The binder covers a helical surface of a bacterial rubrerythrin diiron-binding domain, where leucine, methionine, alanine and tyrosine side chains lie among charged and polar ones. It is a helical minibinder of 89 residues. All structures and binding outcomes described here come from computation, not measurement.

Target sequence: MDIYKYAMKMELDGRHFYLDLANKTNNKGIKNILNMMAESEAKHYNVILSMQRNDKTEYSTDTEVLTEVKNIFERMKEEKKELNVDVSQVEFYKNALEVENNSEKFYKERADEETDPHKKKILLMLAKEEKSHCILLENLVNLVSQPETWVENPEWYHVDEE

Starting binder: MAEEPLSEEEWEELEDLAFELGSDEEVAEQVVEALEELARDDPDARRVLAQFLKDIARGNGNIAFAVAGARKSGNGRLQRALLRVLKAQ

Structure prediction before any mutation:
Amino acid sequence: MDIYKYAMKMELDGRHFYLDLANKTNNKGIKNILNMMAESEAKHYNVILSMQRNDKTEYSTDTEVLTEVKNIFERMKEEKKELNVDVSQVEFYKNALEVENNSEKFYKERADEETDPHKKKILLMLAKEEKSHCILLENLVNLVSQPETWVENPEWYHVDEE
Amino acid sequence: MAEEPLSEEEWEELEDLAFELGSDEEVAEQVVEALEELARDDPDARRVLAQFLKDIARGNGNIAFAVAGARKSGNGRLQRALLRVLKAQ
Repeated sequence: MDIYKYAMKMELDGRHFYLDLANKTNNKGIKNILNMMAESEAKHYNVILSMQRNDKTEYSTDTEVLTEVKNIFERMKEEKKELNVDVSQVEFYKNALEVENNSEKFYKERADEETDPHKKKILLMLAKEEKSHCILLENLVNLVSQPETWVENPEWYHVDEE
Repeated sequence: MAEEPLSEEEWEELEDLAFELGSDEEVAEQVVEALEELARDDPDARRVLAQFLKDIARGNGNIAFAVAGARKSGNGRLQRALLRVLKAQ
């Protein structure tokens, strides 16, 4: 399978997964986060398509969006006793975390193989954003699973930094 | 009115066409028009259209996103409408 077509399929599947999960989630904060993740996958799909076509492509991590996600998390932490989250969905978040870890590795490996400096830079930025998704999902799983004993990953406080 | 879902072979064709045509703005307009016509009485088409228009407004519009939504719906009427639009190109 063509590596670009594989990556685009991976992003398309991920986007659909987040949209579907968002539609089944009643918590407004979590729904917003899932929709933001789906939007990120859509941007990844289109960026990869542009790279395949050798179009001039620019991509950067959107720190403003990540800051909004952090604010949503902080609000949910303050309201944790009022969280109305279906605990059965935790396994879906864990599966998504594994997929995002594999996506980060995929983009890092493709960047290591890439000889075009522009494409290499974009692949590294995609890997960085998939890493941010991993950190976000890890926090989400912990918030939903063990809100009273949870200790955040130190990298979470810097997830919205360039 | 009730149409059969696409076969596996028809899906491969539709997905390949969406891959090739995905960023074509004129084709995207035809997809929107087809979805608008169905959305009058098809809740799945209404949902796919709403999401596709959001994607377009955010600069992320790609026909593959509408096709993926139609696949997950299991709605044969919607799936065949998209196939007809893309095959006409």

## Round 1: A68S

What does A68S, in the binder's fourth helix, do?

Prediction: The change is tolerated but brings no gain, so it is not kept. Binder Ala68 rests against target Leu12, which the more polar serine only grazes. Binder Ser23 also loses its hydrogen bond to target Arg53, at no evident cost.

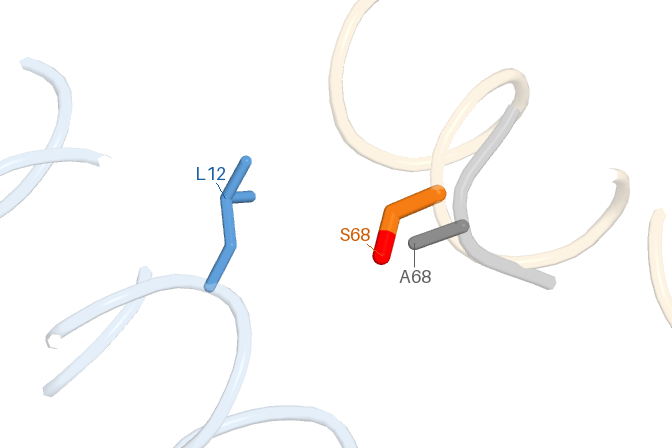
A68S beside target Leu12, with the old side chain gray, the new one orange and target residues blue. These views use one predicted model apiece and draw its polar contacts as dashes; the text follows the consensus of the predictions, so the two can differ.

## Round 2: D16F+F19L

How does D16F+F19L, in the first helix, fare?

Prediction: It ranks lower. Binder Asp16 originally forms a salt bridge with target Lys5, while binder Phe19 lies against target Lys5, Met8 and Gln52. The variant cannot be placed reliably, and either the lost charge or the lost ring could be responsible.

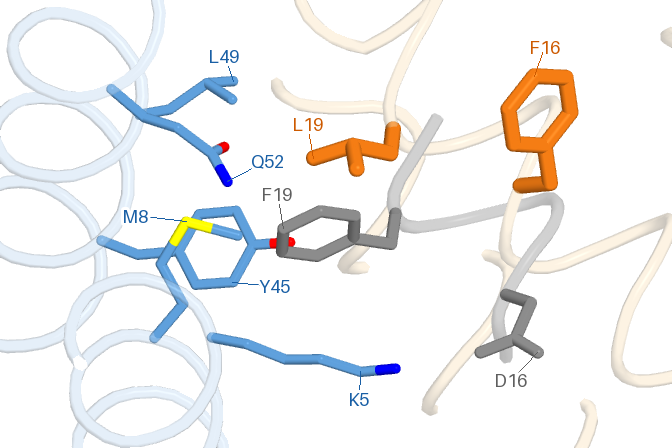
D16F+F19L with target Lys5, Met8, Tyr45, Leu49 and Gln52.

## Round 3: A64G

Does removing a methyl group from the fourth helix with A64G matter?

Prediction: The rank is about the same, and alanine stays. Binder Ala64 sits against target Tyr45, whereas glycine only brushes target Leu12 and Tyr45. A new salt bridge from binder Glu15 to target Lys9 may offset the contacts that binder Ser23 and Asn60 lose with target Arg53 and Ala42, respectively.

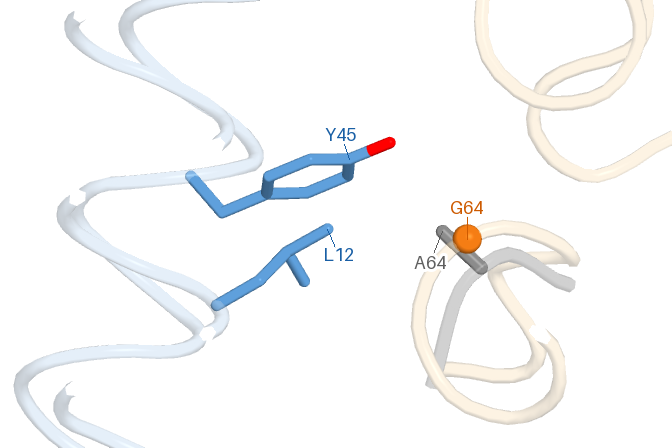
A64G with target Leu12 and Tyr45.

## Round 4: F65V

What follows from F65V, also in the fourth helix?

Prediction: The variant is less likely to bind, by the model. Binder Phe65 nestles among target Leu12, Arg15, Ala42 and Tyr45. With valine no dependable complex emerges, probably because a short, branched side chain cannot span that patch.

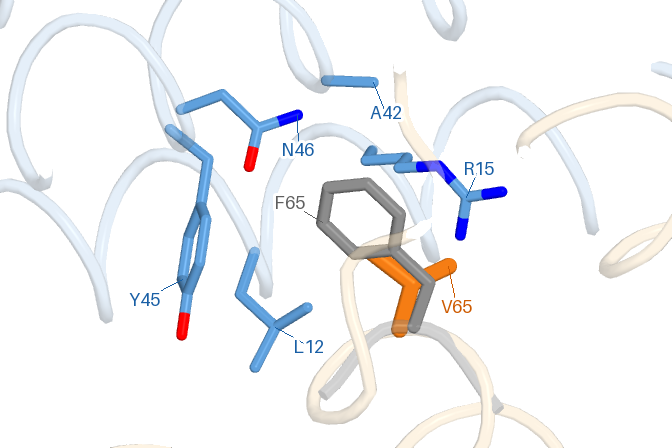
F65V overlaid on the earlier pose, with target Leu12, Arg15, Ala42 and Tyr45.

## Round 5: D55E

What happens when D55E lengthens an acid in the third helix?

Prediction: This is expected to reduce affinity. Binder Asp55 makes a salt bridge with target Arg15, and with glutamate the binding arrangement becomes uncertain. Since the charge is unchanged, reach or geometry seems to matter.

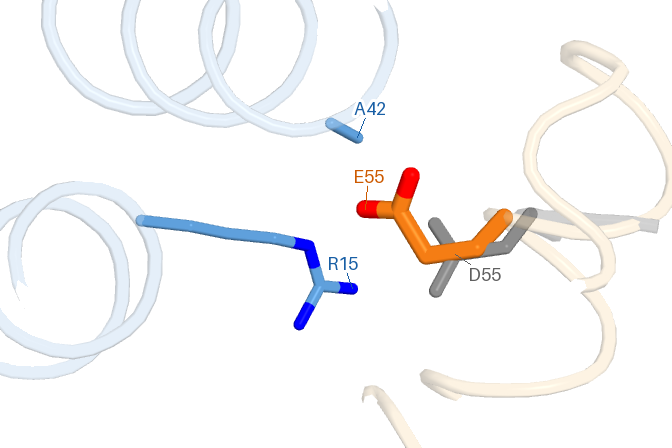
D55E overlaid on the earlier pose, with target Arg15 and Ala42.

## Round 6: F65D

How does F65D compare with the starting design?

Prediction: It is predicted to be damaging. The model no longer settles on a complex. Replacing the ring with a carboxylate would put a strongly hydrated group beside target Leu12, Ala42 and Tyr45, and nearby target Arg15 apparently cannot compensate.

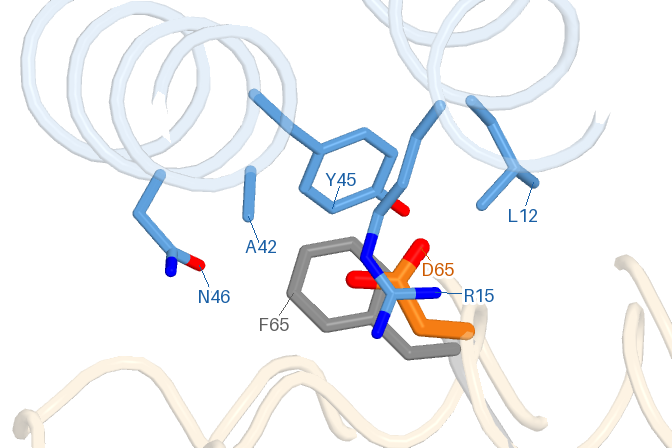
F65D on the earlier pose, among target Leu12, Arg15, Ala42 and Tyr45.

## Round 7: F65L

And what of leucine at this position, F65L?

Prediction: This too ranks lower, with no trustworthy placement. Leucine is hydrophobic but smaller than phenylalanine and not flat, which suggests that the patch between target Leu12 and Tyr45 selects for shape as well.

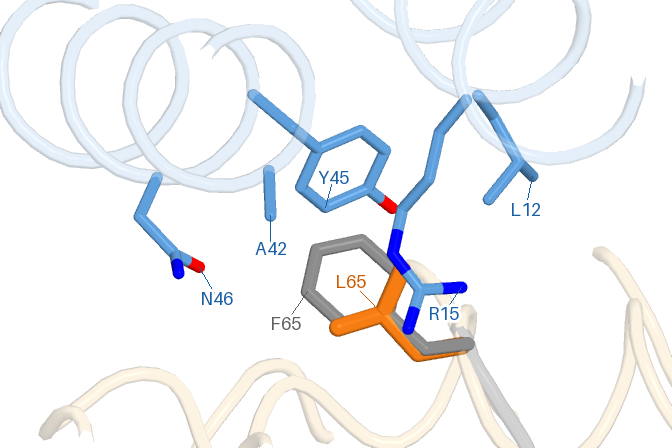
F65L on the earlier pose, facing target Leu12, Arg15, Ala42 and Tyr45.

## Round 8: F19K+R58E

What is the effect of F19K+R58E, in the first and third helices?

Prediction: Binding becomes less likely, by the model, and the docking is unresolved. Lysine replaces a ring lying against target Lys5, and glutamate replaces an arginine just within reach of target Glu39. Either could introduce repulsion between like charges.

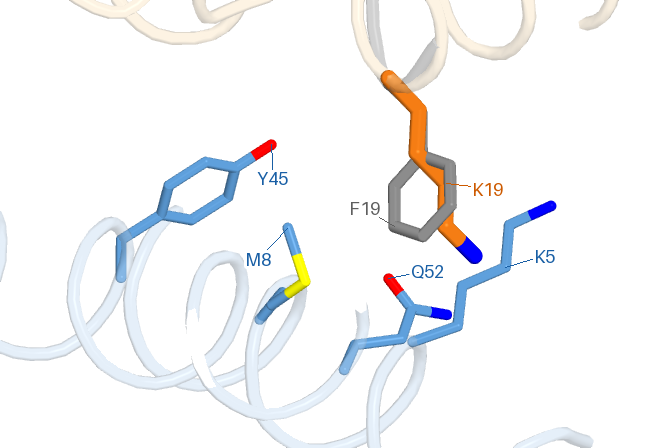
F19K on the earlier pose, with target Lys5, Met8, Tyr45 and Gln52.

## Round 9: A64L

How does the design respond to A64L?

Prediction: Reduced affinity is expected. Alanine fits against target Tyr45, but leucine yields no convincing complex. As glycine is tolerated, the likely explanation is that only a small side chain has room here.

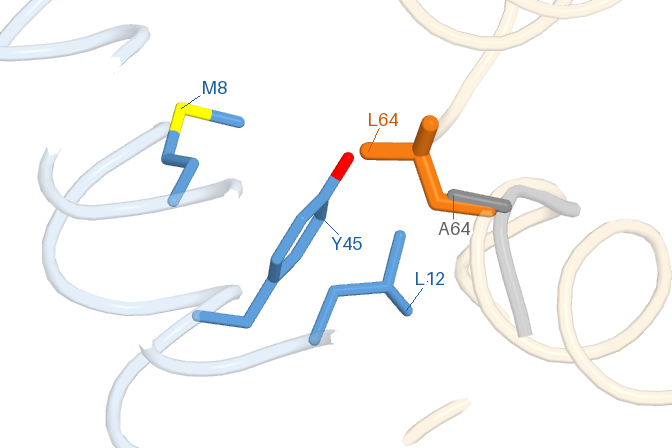
A64L on the earlier pose, with target Met8, Leu12 and Tyr45.

## Round 10: F19Q+F65Y

Where does F19Q+F65Y rank?

Prediction: It ranks below the starting design, which is still the best design so far. Two phenylalanines that contact the target give way to more polar side chains. With the variant's placement in doubt and the changes made together, neither can be singled out.

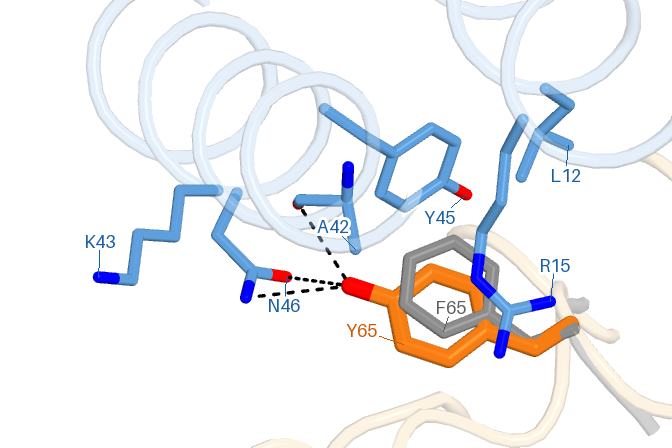
F65Y with target Leu12, Arg15, Ala42, Lys43, Tyr45 and Asn46.

## Round 11: K72H

What does K72H, further along the fourth helix, do?

Prediction: It is predicted to be advantageous and is carried forward. Both lysine and histidine lean on target His16, so the contacts alone do not explain the gain. A compact ring may suit its neighbor better than a flexible, charged chain.

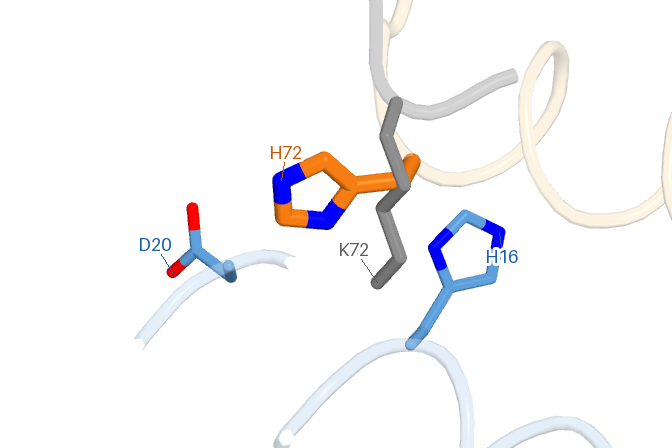
K72H with target His16 and Asp20.

## Round 12: F19D

With binder His72 in place, how does F19D fare?

Prediction: It is expected to enhance affinity and is kept. Binder Phe19, here touching target Lys5, Met8 and Tyr45, becomes an aspartate that hydrogen-bonds to that tyrosine, while the backbone hydrogen bond to target Arg53 persists. Target Asp13 also gains a salt bridge with binder Arg71 and contact with binder His72. An acid plausibly suits this lysine-bordered site; leucine, lysine and glutamine lack its negative charge, though each was tried only alongside another change.

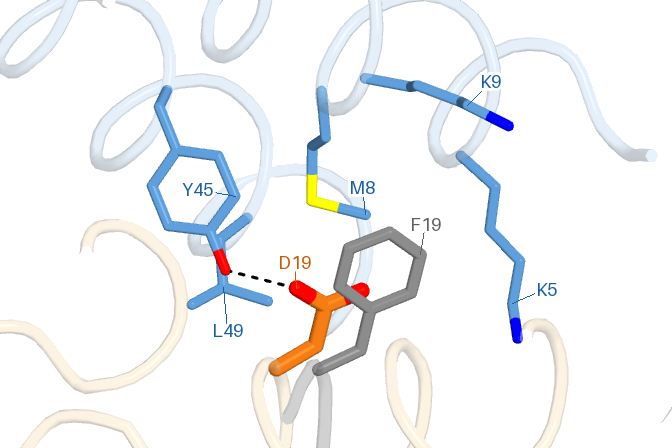
F19D with target Lys5, Met8, Lys9, Tyr45 and Leu49.

## Round 13: L21Y

What comes of L21Y, in the first helix?

Prediction: It ranks lower and is dropped. Binder Leu21 has no lasting contact with the target, and tyrosine merely skims target Arg53. The cost may be indirect: binder Glu15 loses its salt bridge to target Lys9, and binder Ala64 parts from target Leu12.

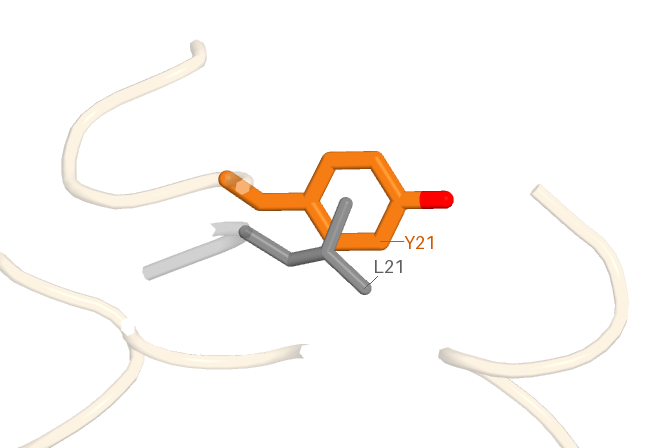
L21Y, with no target residue near enough to draw.

## Round 14: E20A+A68S

How does E20A+A68S compare with the best design so far?

Prediction: The variant is more likely to bind, by the model, and both changes are retained. Binder Ala20 keeps glutamate's backbone hydrogen bond to target Arg53. Binder Ser68 stays against target Leu12, although binder Ala64 loses that contact. None of this explains the gain, and A68S was neutral only in an earlier background, so credit remains with the pair.

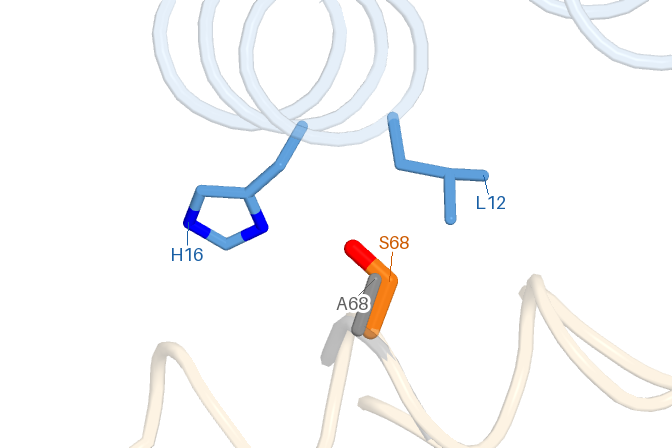
A68S with target Leu12 and His16.

## Round 15: L21Y

What does L21Y do in this updated design?

Prediction: It now ranks about level, and leucine stays. Tyrosine again just reaches target Arg53, but no other contacts are lost, suggesting that its effect depends on the surrounding sequence.

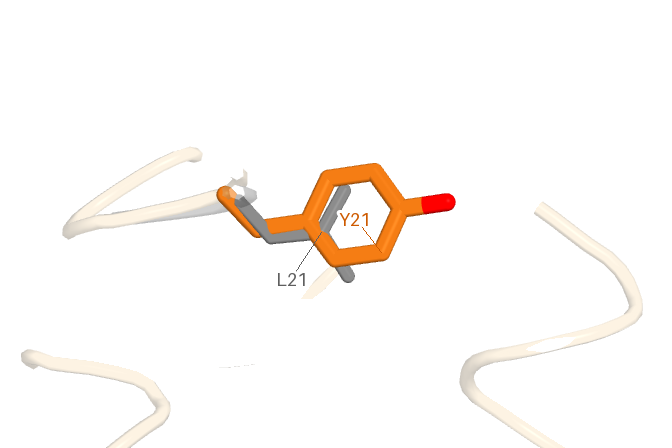
L21Y, shown without any target residue in range.

## Round 16: W11L+V31I

What results from W11L+V31I, in the first and second helices?

Prediction: The pair ranks higher and is adopted. Neither position touches the target consistently, before or after. However, binder Glu12 now lies against target Lys5 and forms a salt bridge with it, and binder Ala64 regains target Leu12. Altered packing within the binder may reposition its helices.

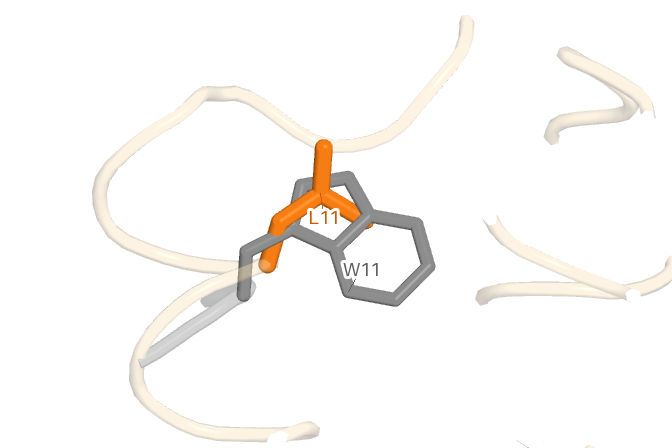
W11L, with no target residue close enough to appear.

## Round 17: F65Y+R71K

What is the effect of F65Y+R71K, both in the fourth helix?

Prediction: The pair is predicted to be damaging. Binder Tyr65 keeps contact with target Leu12, Arg15 and Ala42, but trades packing against target Tyr45 for a hydrogen bond to target Asn46. Binder Asn60 loses its own bond to that asparagine, perhaps through competition. Binder Lys71, like arginine, pairs with target Asp13 near the like-charged target Lys9. Binder Glu15 and Ala64 also lose their respective contacts with target Lys9 and Leu12. Either change could contribute.

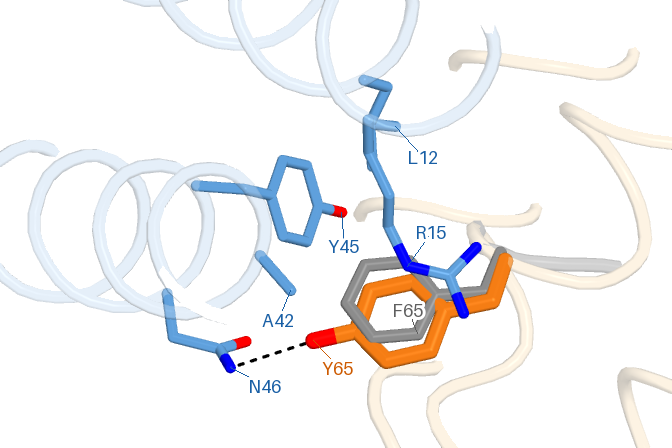
F65Y with target Leu12, Arg15, Ala42, Tyr45 and Asn46.

## What this target wants

The best design overall carries W11L+F19D+E20A+V31I+A68S+K72H. It ranks far higher than the start, and its interface is predicted with confidence.

Final binder: MAEEPLSEEELEELEDLADALGSDEEVAEQIVEALEELARDDPDARRVLAQFLKDIARGNGNIAFAVSGARHSGNGRLQRALLRVLKAQ

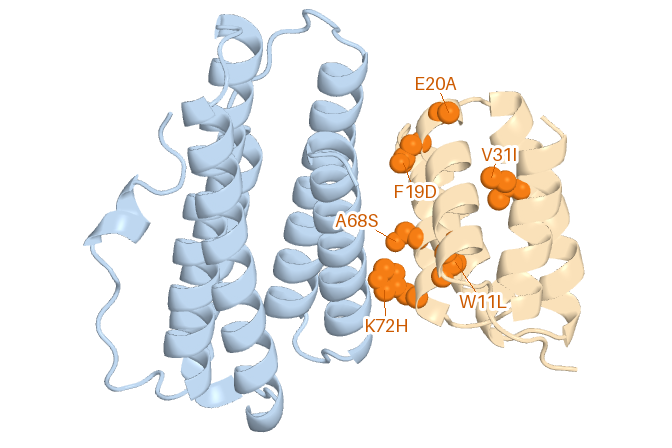
The final complex, with the target pale blue, the binder pale orange and side chains that differ from the start as orange spheres.

The predictions favor a closely fitted hydrophobic center: phenylalanine at binder position 65, among target Leu12, Arg15, Ala42 and Tyr45, with a small residue at binder position 64. Alanine or serine serves at position 68.

Around it, they favor complementary polar groups. Binder Glu12 and Asp16 pair with target Lys5, and binder Glu15 with target Lys9. Binder Asp55, Arg58 and Arg71 pair with target Arg15, Glu39 and Asp13, respectively. Binder Asp19 hydrogen-bonds to target Tyr45, binder Asn60 and Asn62 to target Asn46, and binder His72 to target Asp13 while resting on target His16.

In the binder, the predictions argue against smaller or acidic residues at 65, bulk at 64 and a longer acid at 55. Tyrosine at 65 and removal of the acid at 16 or the base at 58 also look unfavorable, though that evidence comes only from paired changes.